# Designing a nanobody against an acylphosphatase

The target is an acylphosphatase from Nitrospirota, possibly one domain of the full protein. The site consists of a β-strand and neighboring helical surface.

Target sequence: MPQIESIHIYVSGKVQGVGYRDFTQRRAADLQLKGYARNLADGRVEIEVEGERAKIEELVQSLRQGPPRSKVTAVDISWGPSSNRFHAFSIRS

Starting nanobody: QVQLQESGGGLVQPGGSLRLSCSASGSISGIILTGWYRQALGKQRELVANIDSGGNIKYIDSVKGRFTISRDNAKNMVYLQMNSLKPEDTAVYFCNAIQRHPDNPGRSTEYWGQGTQVTVSS

A model of the two together, with the target as the first chain:
Amino acid sequence: MPQIESIHIYVSGKVQGVGYRDFTQRRAADLQLKGYARNLADGRVEIEVEGERAKIEELVQSLRQGPPRSKVTAVDISWGPSSNRFHAFSIRS
Amino acid sequence: QVQLQESGGGLVQPGGSLRLSCSASGSISGIILTGWYRQALGKQRELVANIDSGGNIKYIDSVKGRFTISRDNAKNMVYLQMNSLKPEDTAVYFCNAIQRHPDNPGRSTEYWGQGTQVTVSS
């Protein structure tokens, strides 16, 4: 049976100003995942996602690569159970 | 933070050899797995080989017998010796390291180098 899980992610590198949040939103929508992506003041992108584990793993594989202008140097990952608190995937400021 | 830097890529004829090197610097304690991934144009990044802190090694089937991963702990270096190279080995090769955080066991950090291009052409 598919389990609904949550992942909290911080992406480091050349990841702001390169379309990373838009890339993440499009990929998450295609995978029917819910959550958000936002830029942090320290230059990282923060992503929190809920959904089926296999779909989340597909998203993470895409995030390691990122959009063409990005250069990902670190992906900080924490898994956890979902509380079903997101209804769409949004971009936050 | 851990910084990874690859070197050793280049252009080589089929059947040739290259040796990739990866240096690790920074806060390297807690690294439990290091290895190499590659990404060919238009494809997703795929594992090539890794080596864990206990010395256990994994290769994907397509490189077994041709590629050898090794590690020098004193120099914080990981190597990939690539022999009998084929055009399908053409890709950007990335060094990778996985760090565990004992004070936060649900958290891991993946570090990636900038990549080094390997081109095998006739």

Every structure and binding effect here is a model prediction, and experiments might show otherwise. Numbering runs sequentially along each chain, without an antibody scheme.

The binder's CDR3 loop lies along the target strand, with Ser108, Glu110 and framework Trp112 making backbone hydrogen bonds to target Ile77, Val75 and Thr73, respectively. Binder Arg107 and Thr109 engage target Asp76, while Glu110 and framework Gln39 reach target Arg64 and Gln65. All mutations are in the binder, and each mutant is compared with the incumbent, the best design so far.

## 1. Gly106→Val + Glu110→Ile

Computed binding is essentially unchanged, so the starting design stays. Glycine only grazes the target, whereas Val106 packs against target Trp79 and hydrogen-bonds to its backbone. Ile110 gives up the salt bridge to target Arg64 but adds nonpolar contact with Val75 and Ile77. Nearby framework contacts also shift, and the gains and losses may cancel.

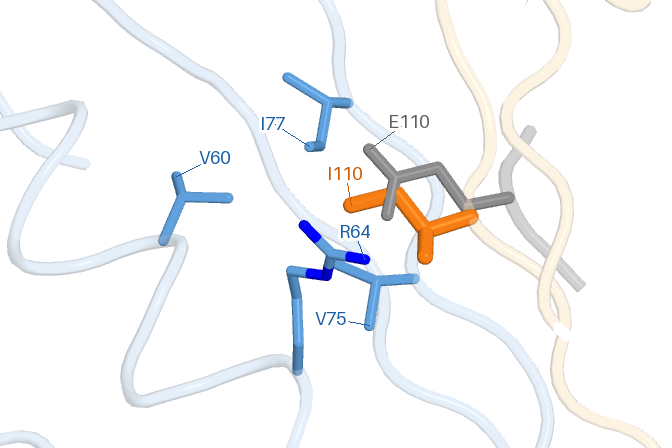
Glu110→Ile, with the old side chain gray, the new one orange, and target Val60, Arg64, Val75 and Ile77 blue. Each close-up shows one of several predicted models, with close polar atoms joined by dashes; the text counts only contacts that most of the models share.

## 2. Arg107→Lys + Ser108→Thr + Tyr111→Arg

This mutant comes out far behind in the prediction, with no reliable pose. Lysine keeps the charge that pairs with target Asp76 but changes its geometry, threonine adds a branch beside the backbone, and arginine brings charge to nonpolar target Ala74. Their effects cannot be separated.

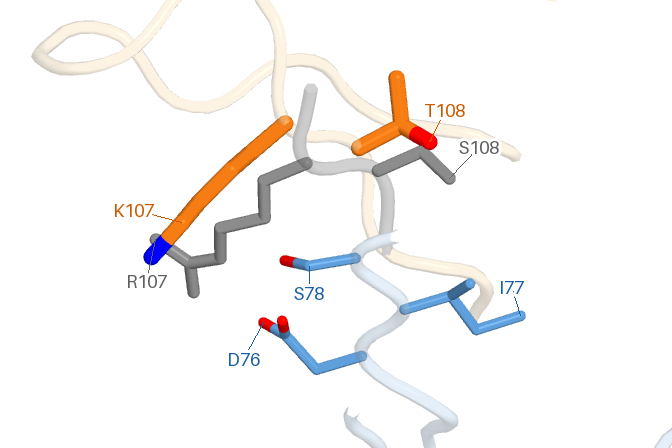
Arg107→Lys + Ser108→Thr overlaid on the incumbent's pose, with target Asp76, Ile77 and Ser78.

## 3. Tyr111→Trp

Computed binding goes up, and this mutant becomes the incumbent. Both rings rest on target Ala74, so no new contact explains the gain. The broader indole may cover that small nonpolar side chain better.

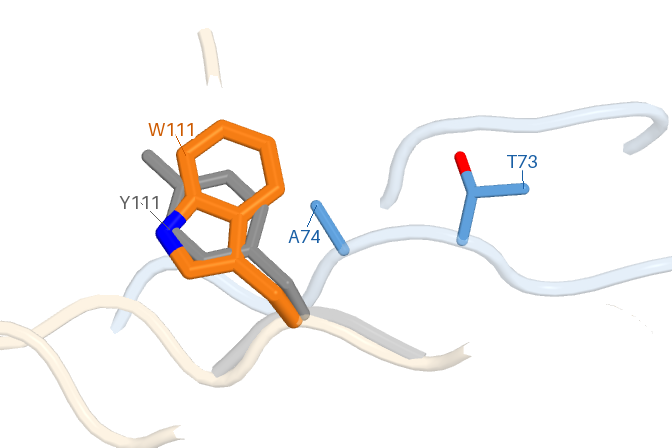
Tyr111→Trp beside target Thr73 and Ala74.

## 4. Arg107→Tyr + Ser108→Glu

Here computed binding goes down sharply. Tyr107 lies against target Tyr10 and Ser78, and the salt bridge to Asp76 disappears. Glu108 preserves the backbone bond to target Ile77. Replacing a positive charge and adding a negative one probably suits the Asp76 neighborhood poorly.

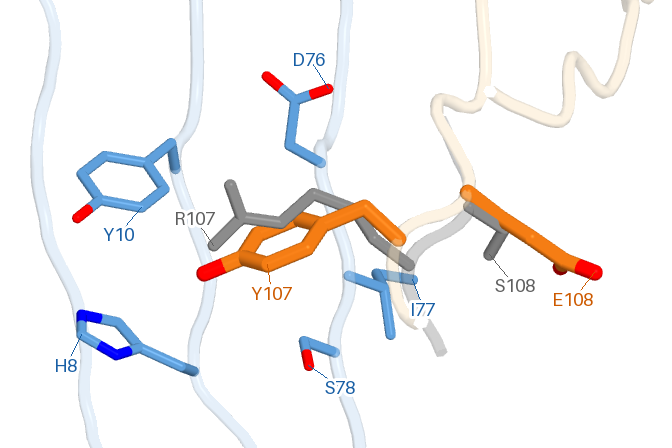
Arg107→Tyr + Ser108→Glu with target Tyr10, Asp76, Ile77 and Ser78.

## 5. Gly106→Gln + Arg107→Asn + Trp111→Val

The prediction puts this mutant well behind, and its placement is uncertain. Asparagine cannot form a salt bridge with target Asp76, and valine offers Ala74 less surface than tryptophan. Either could matter, as could Gln106.

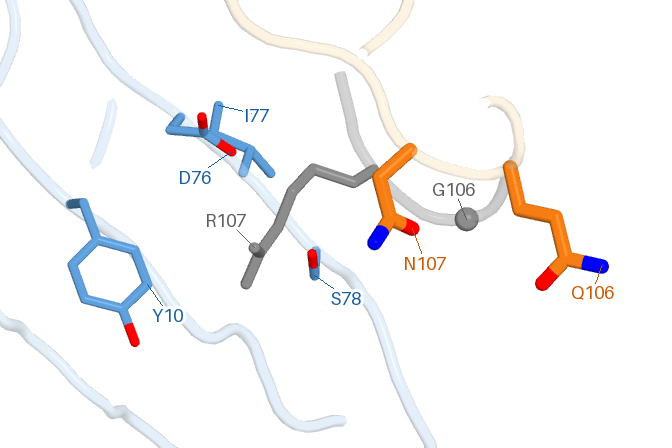
Gly106→Gln + Arg107→Asn overlaid on the incumbent's pose, near target Asp76, Ile77 and Ser78.

## 6. Arg107→Ser + Thr109→Ser + Glu110→Asp

A large drop in computed binding follows, with no dependable pose. All three side chains shrink. The originals engage target Asp76 and Arg64, so lost reach and packing are plausible causes.

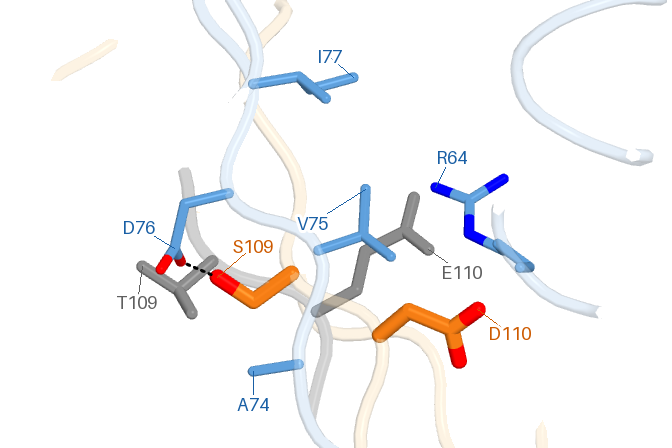
Thr109→Ser + Glu110→Asp near target Arg64, Val75 and Asp76.

## 7. Arg107→His

This mutant comes out level in the prediction and is not kept. Histidine still packs against target Asp76, with a hydrogen bond replacing the salt bridge, and binder Arg45 gains a hydrogen bond to target Gln65. A salt bridge at 107 thus appears dispensable.

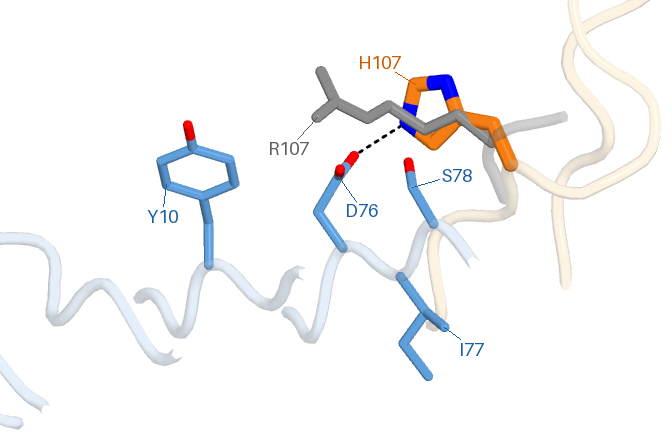
Arg107→His with target Tyr10, Asp76, Ile77 and Ser78.

## 8. Arg107→Gln + Glu110→Lys + Trp111→Phe

Computed binding goes down steeply, and the model cannot place the binder with confidence. In the incumbent's pose, Lys110 would face target Arg64 with like charge. The mutant also removes the charge opposite target Asp76 and shrinks the ring over Ala74.

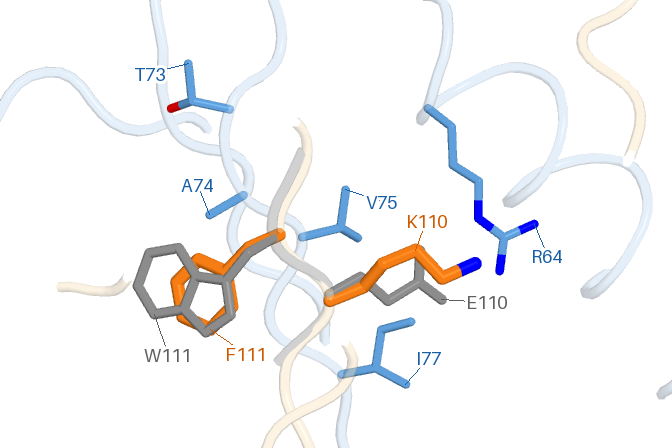
Glu110→Lys + Trp111→Phe overlaid on the incumbent's pose, with target Arg64, Ala74 and Val75.

## 9. Ser108→Glu + Thr109→Lys + Glu110→Asn

The combination finishes far behind in the prediction, without a trustworthy pose. It removes the hydroxyl that bonds to target Asp76 and the carboxylate that pairs with Arg64. The new charges at 108 and 109 apparently do not compensate.

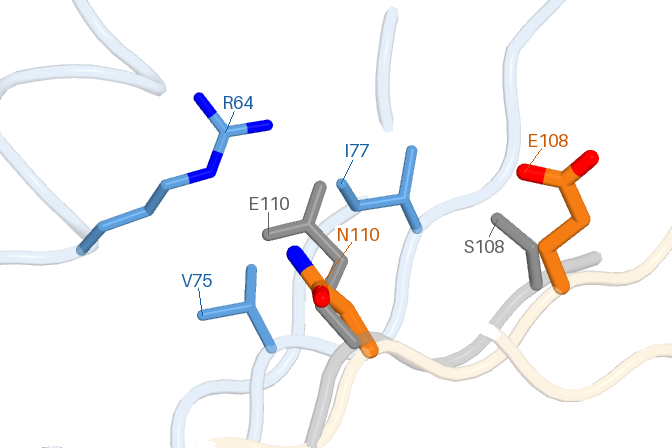
Ser108→Glu + Glu110→Asn overlaid on the incumbent's pose, with target Arg64, Val75 and Ile77.

## 10. Gly106→Phe + Arg107→His + Thr109→Lys

Computed binding goes down by a wide margin. Phe106 gains packing and a backbone bond with target Trp79, and His107 hydrogen-bonds to Asp76. Lys109 touches Asp76 but loses threonine's hydrogen bond and forms no salt bridge. Since His107 alone is neutral and Phe106 adds contacts, Lys109 is the likeliest liability, though it is not isolated.

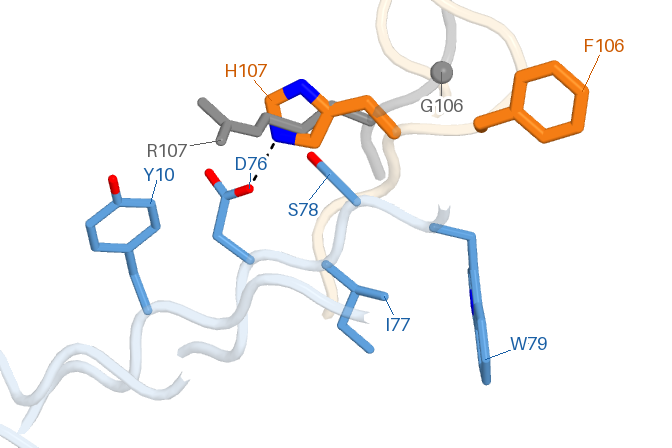
Gly106→Phe + Arg107→His with target Asp76, Ile77 and Trp79.

## 11. Gly106→Ser + Thr109→Ser + Glu110→Val

This mutant lands well behind in the prediction, and no convincing pose emerges. Valine cannot pair with target Arg64, although mutant 1 tolerates a similar loss. Ser109 keeps a hydroxyl for target Asp76 but lacks threonine's methyl group, which may help position it. The part played by Ser106 is unknown.

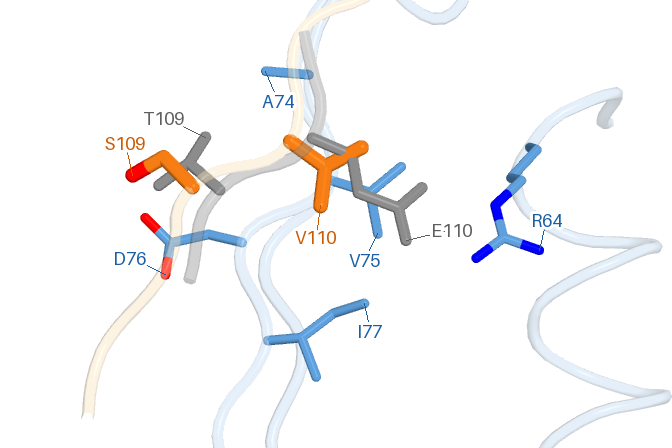
Thr109→Ser + Glu110→Val overlaid on the incumbent's pose, with target Arg64, Val75 and Asp76.

## 12. Ser108→Gly + Glu110→Ile

Computed binding goes down, and the pose changes. Ile110 leaves target Arg64 to sit against Ile9, Tyr10, Asp76 and Ile77, its backbone bond moving from Val75 to Ile77. Gly108 now bonds to target Val75 and Asp76 as well as Ile77. Flexible glycine and the missing salt bridge may together allow a less favorable alignment.

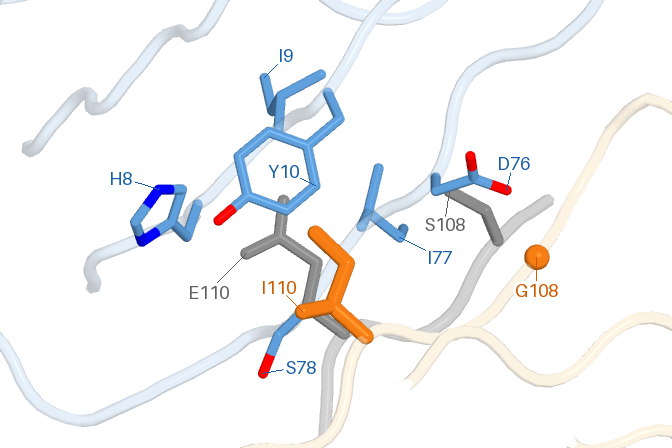
Ser108→Gly + Glu110→Ile, with the old binder overlaid on the new pose, near target Ile9, Tyr10, Asp76 and Ile77.

## 13. Arg107→Gln

This single mutation comes out far behind in the prediction. Glutamine loses contact with target Asp76 and merely brushes Ile77 and Ser78. Set against the neutral result for histidine, this suggests that engaging Asp76 matters more than carrying a charge.

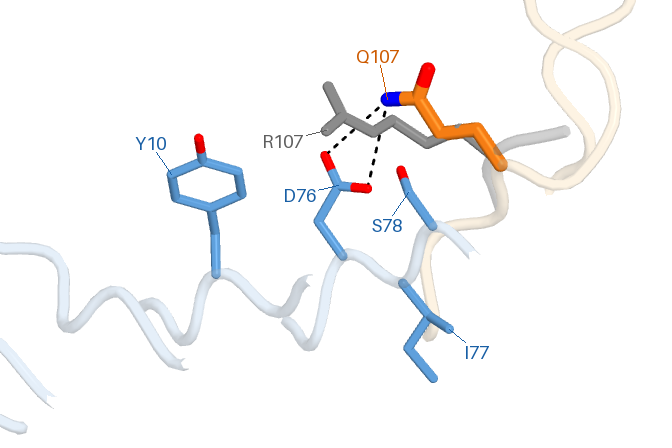
Arg107→Gln with target Asp76, Ile77 and Ser78.

## 14. Gly106→Tyr + Ser108→Tyr

The pair comes out ahead in the prediction and joins Trp111 in the incumbent. Tyr106 adds a backbone bond to target Trp79, extending the strand pairing. Tyr108 keeps the backbone bond to target Ile77 and now packs against that residue. Both changes plausibly help, but neither is tested alone.

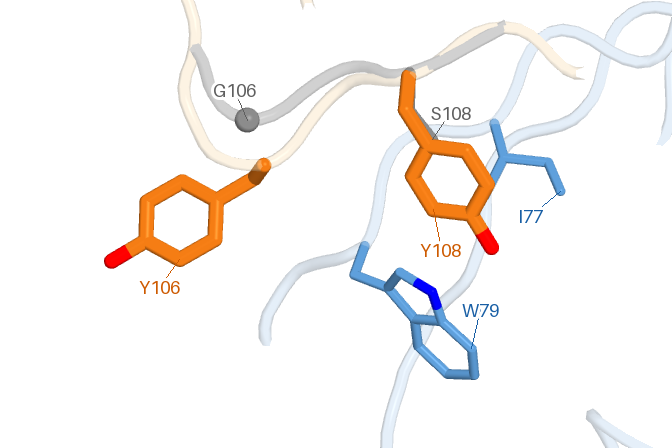
Gly106→Tyr + Ser108→Tyr beside target Ile77 and Trp79.

## 15. Tyr108→Ile + Thr109→Leu + Trp111→Thr

Computed binding goes down heavily, leaving the pose unresolved. The rings covering target Ile77 and Ala74 give way to smaller side chains, and leucine has no hydroxyl for Asp76. Any of these losses could contribute.

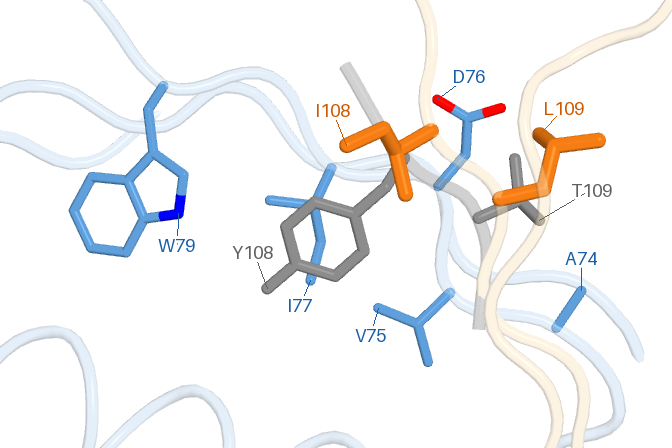
Tyr108→Ile + Thr109→Leu overlaid on the incumbent's pose, with target Asp76, Ile77 and Trp79.

## 16. Tyr108→Val + Thr109→Arg

The prediction places this mutant far behind. Val108 retains both packing and backbone bonding with target Ile77. Arg109 forms a salt bridge with target Asp76 but also approaches the positive target Arg44. Repulsion there, perhaps with the smaller surface at 108, may outweigh the new ion pair.

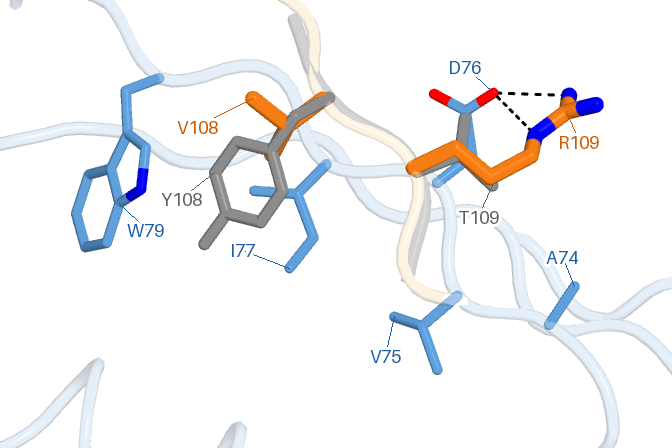
Tyr108→Val + Thr109→Arg with target Asp76, Ile77 and Trp79.

## 17. Leu33→Ala + Pro102→Arg + Arg107→His

Computed binding goes up, and all three mutations are kept. His107 trades the salt bridge to target Asp76 for a hydrogen bond and packing. Positions 33 in CDR1 and 102 in CDR3 make no lasting target contact before or after. Because His107 alone is neutral in an earlier incumbent, the contacts do not explain the gain, and an indirect effect on loop shape is possible.

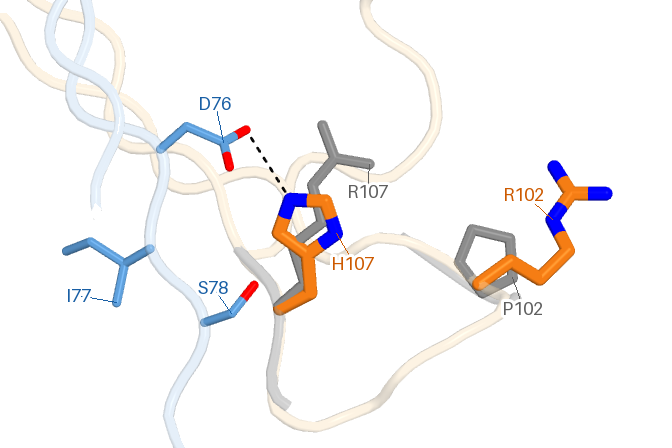
Pro102→Arg + Arg107→His with target Asp76, Ile77 and Ser78.

## What this target wants from a binder

The best design carries Leu33→Ala + Pro102→Arg + Gly106→Tyr + Arg107→His + Ser108→Tyr + Tyr111→Trp. It comes out far ahead of the start in the prediction, with a confidently modelled interface.

Final nanobody: QVQLQESGGGLVQPGGSLRLSCSASGSISGIIATGWYRQALGKQRELVANIDSGGNIKYIDSVKGRFTISRDNAKNMVYLQMNSLKPEDTAVYFCNAIQRHRDNPYHYTEWWGQGTQVTVSS

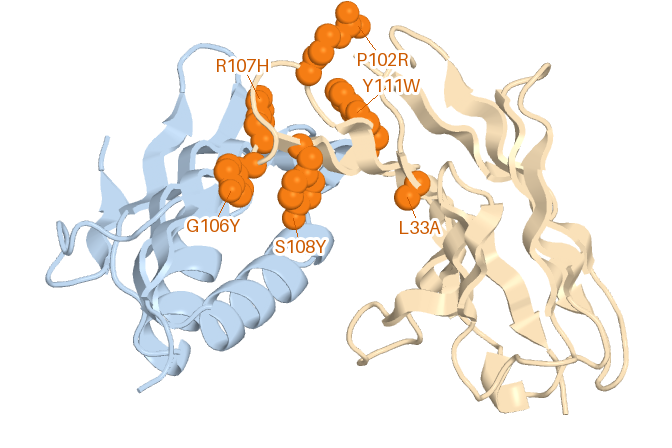
The final complex, with the target pale blue, the binder pale orange and side chains that differ from the start as orange spheres.

The predictions favor a binder that pairs like a β-strand, with the backbone at 106, 108, 110 and 112 bonding to target Trp79, Ile77, Val75 and Thr73. Aromatic side chains suit this surface: tryptophan at 111 over target Ala74, and tyrosines at 106 and 108, supported as a pair, against Trp79 and Ile77. Framework Gln39, Arg45 and Trp112 contact the target helix at Gln65, Gln61 and Arg64, respectively.

Target Asp76 is best served by arginine or histidine at 107 together with threonine at 109. Glutamate at 110 complements target Arg64, although isoleucine is tolerated alongside Val106.

The predictions disfavor side chains at 107 that leave Asp76, as glutamine does. Replacing Thr109, shrinking Trp111, or placing glycine or glutamate at 108 also looks risky, though that evidence comes entirely from combined mutations.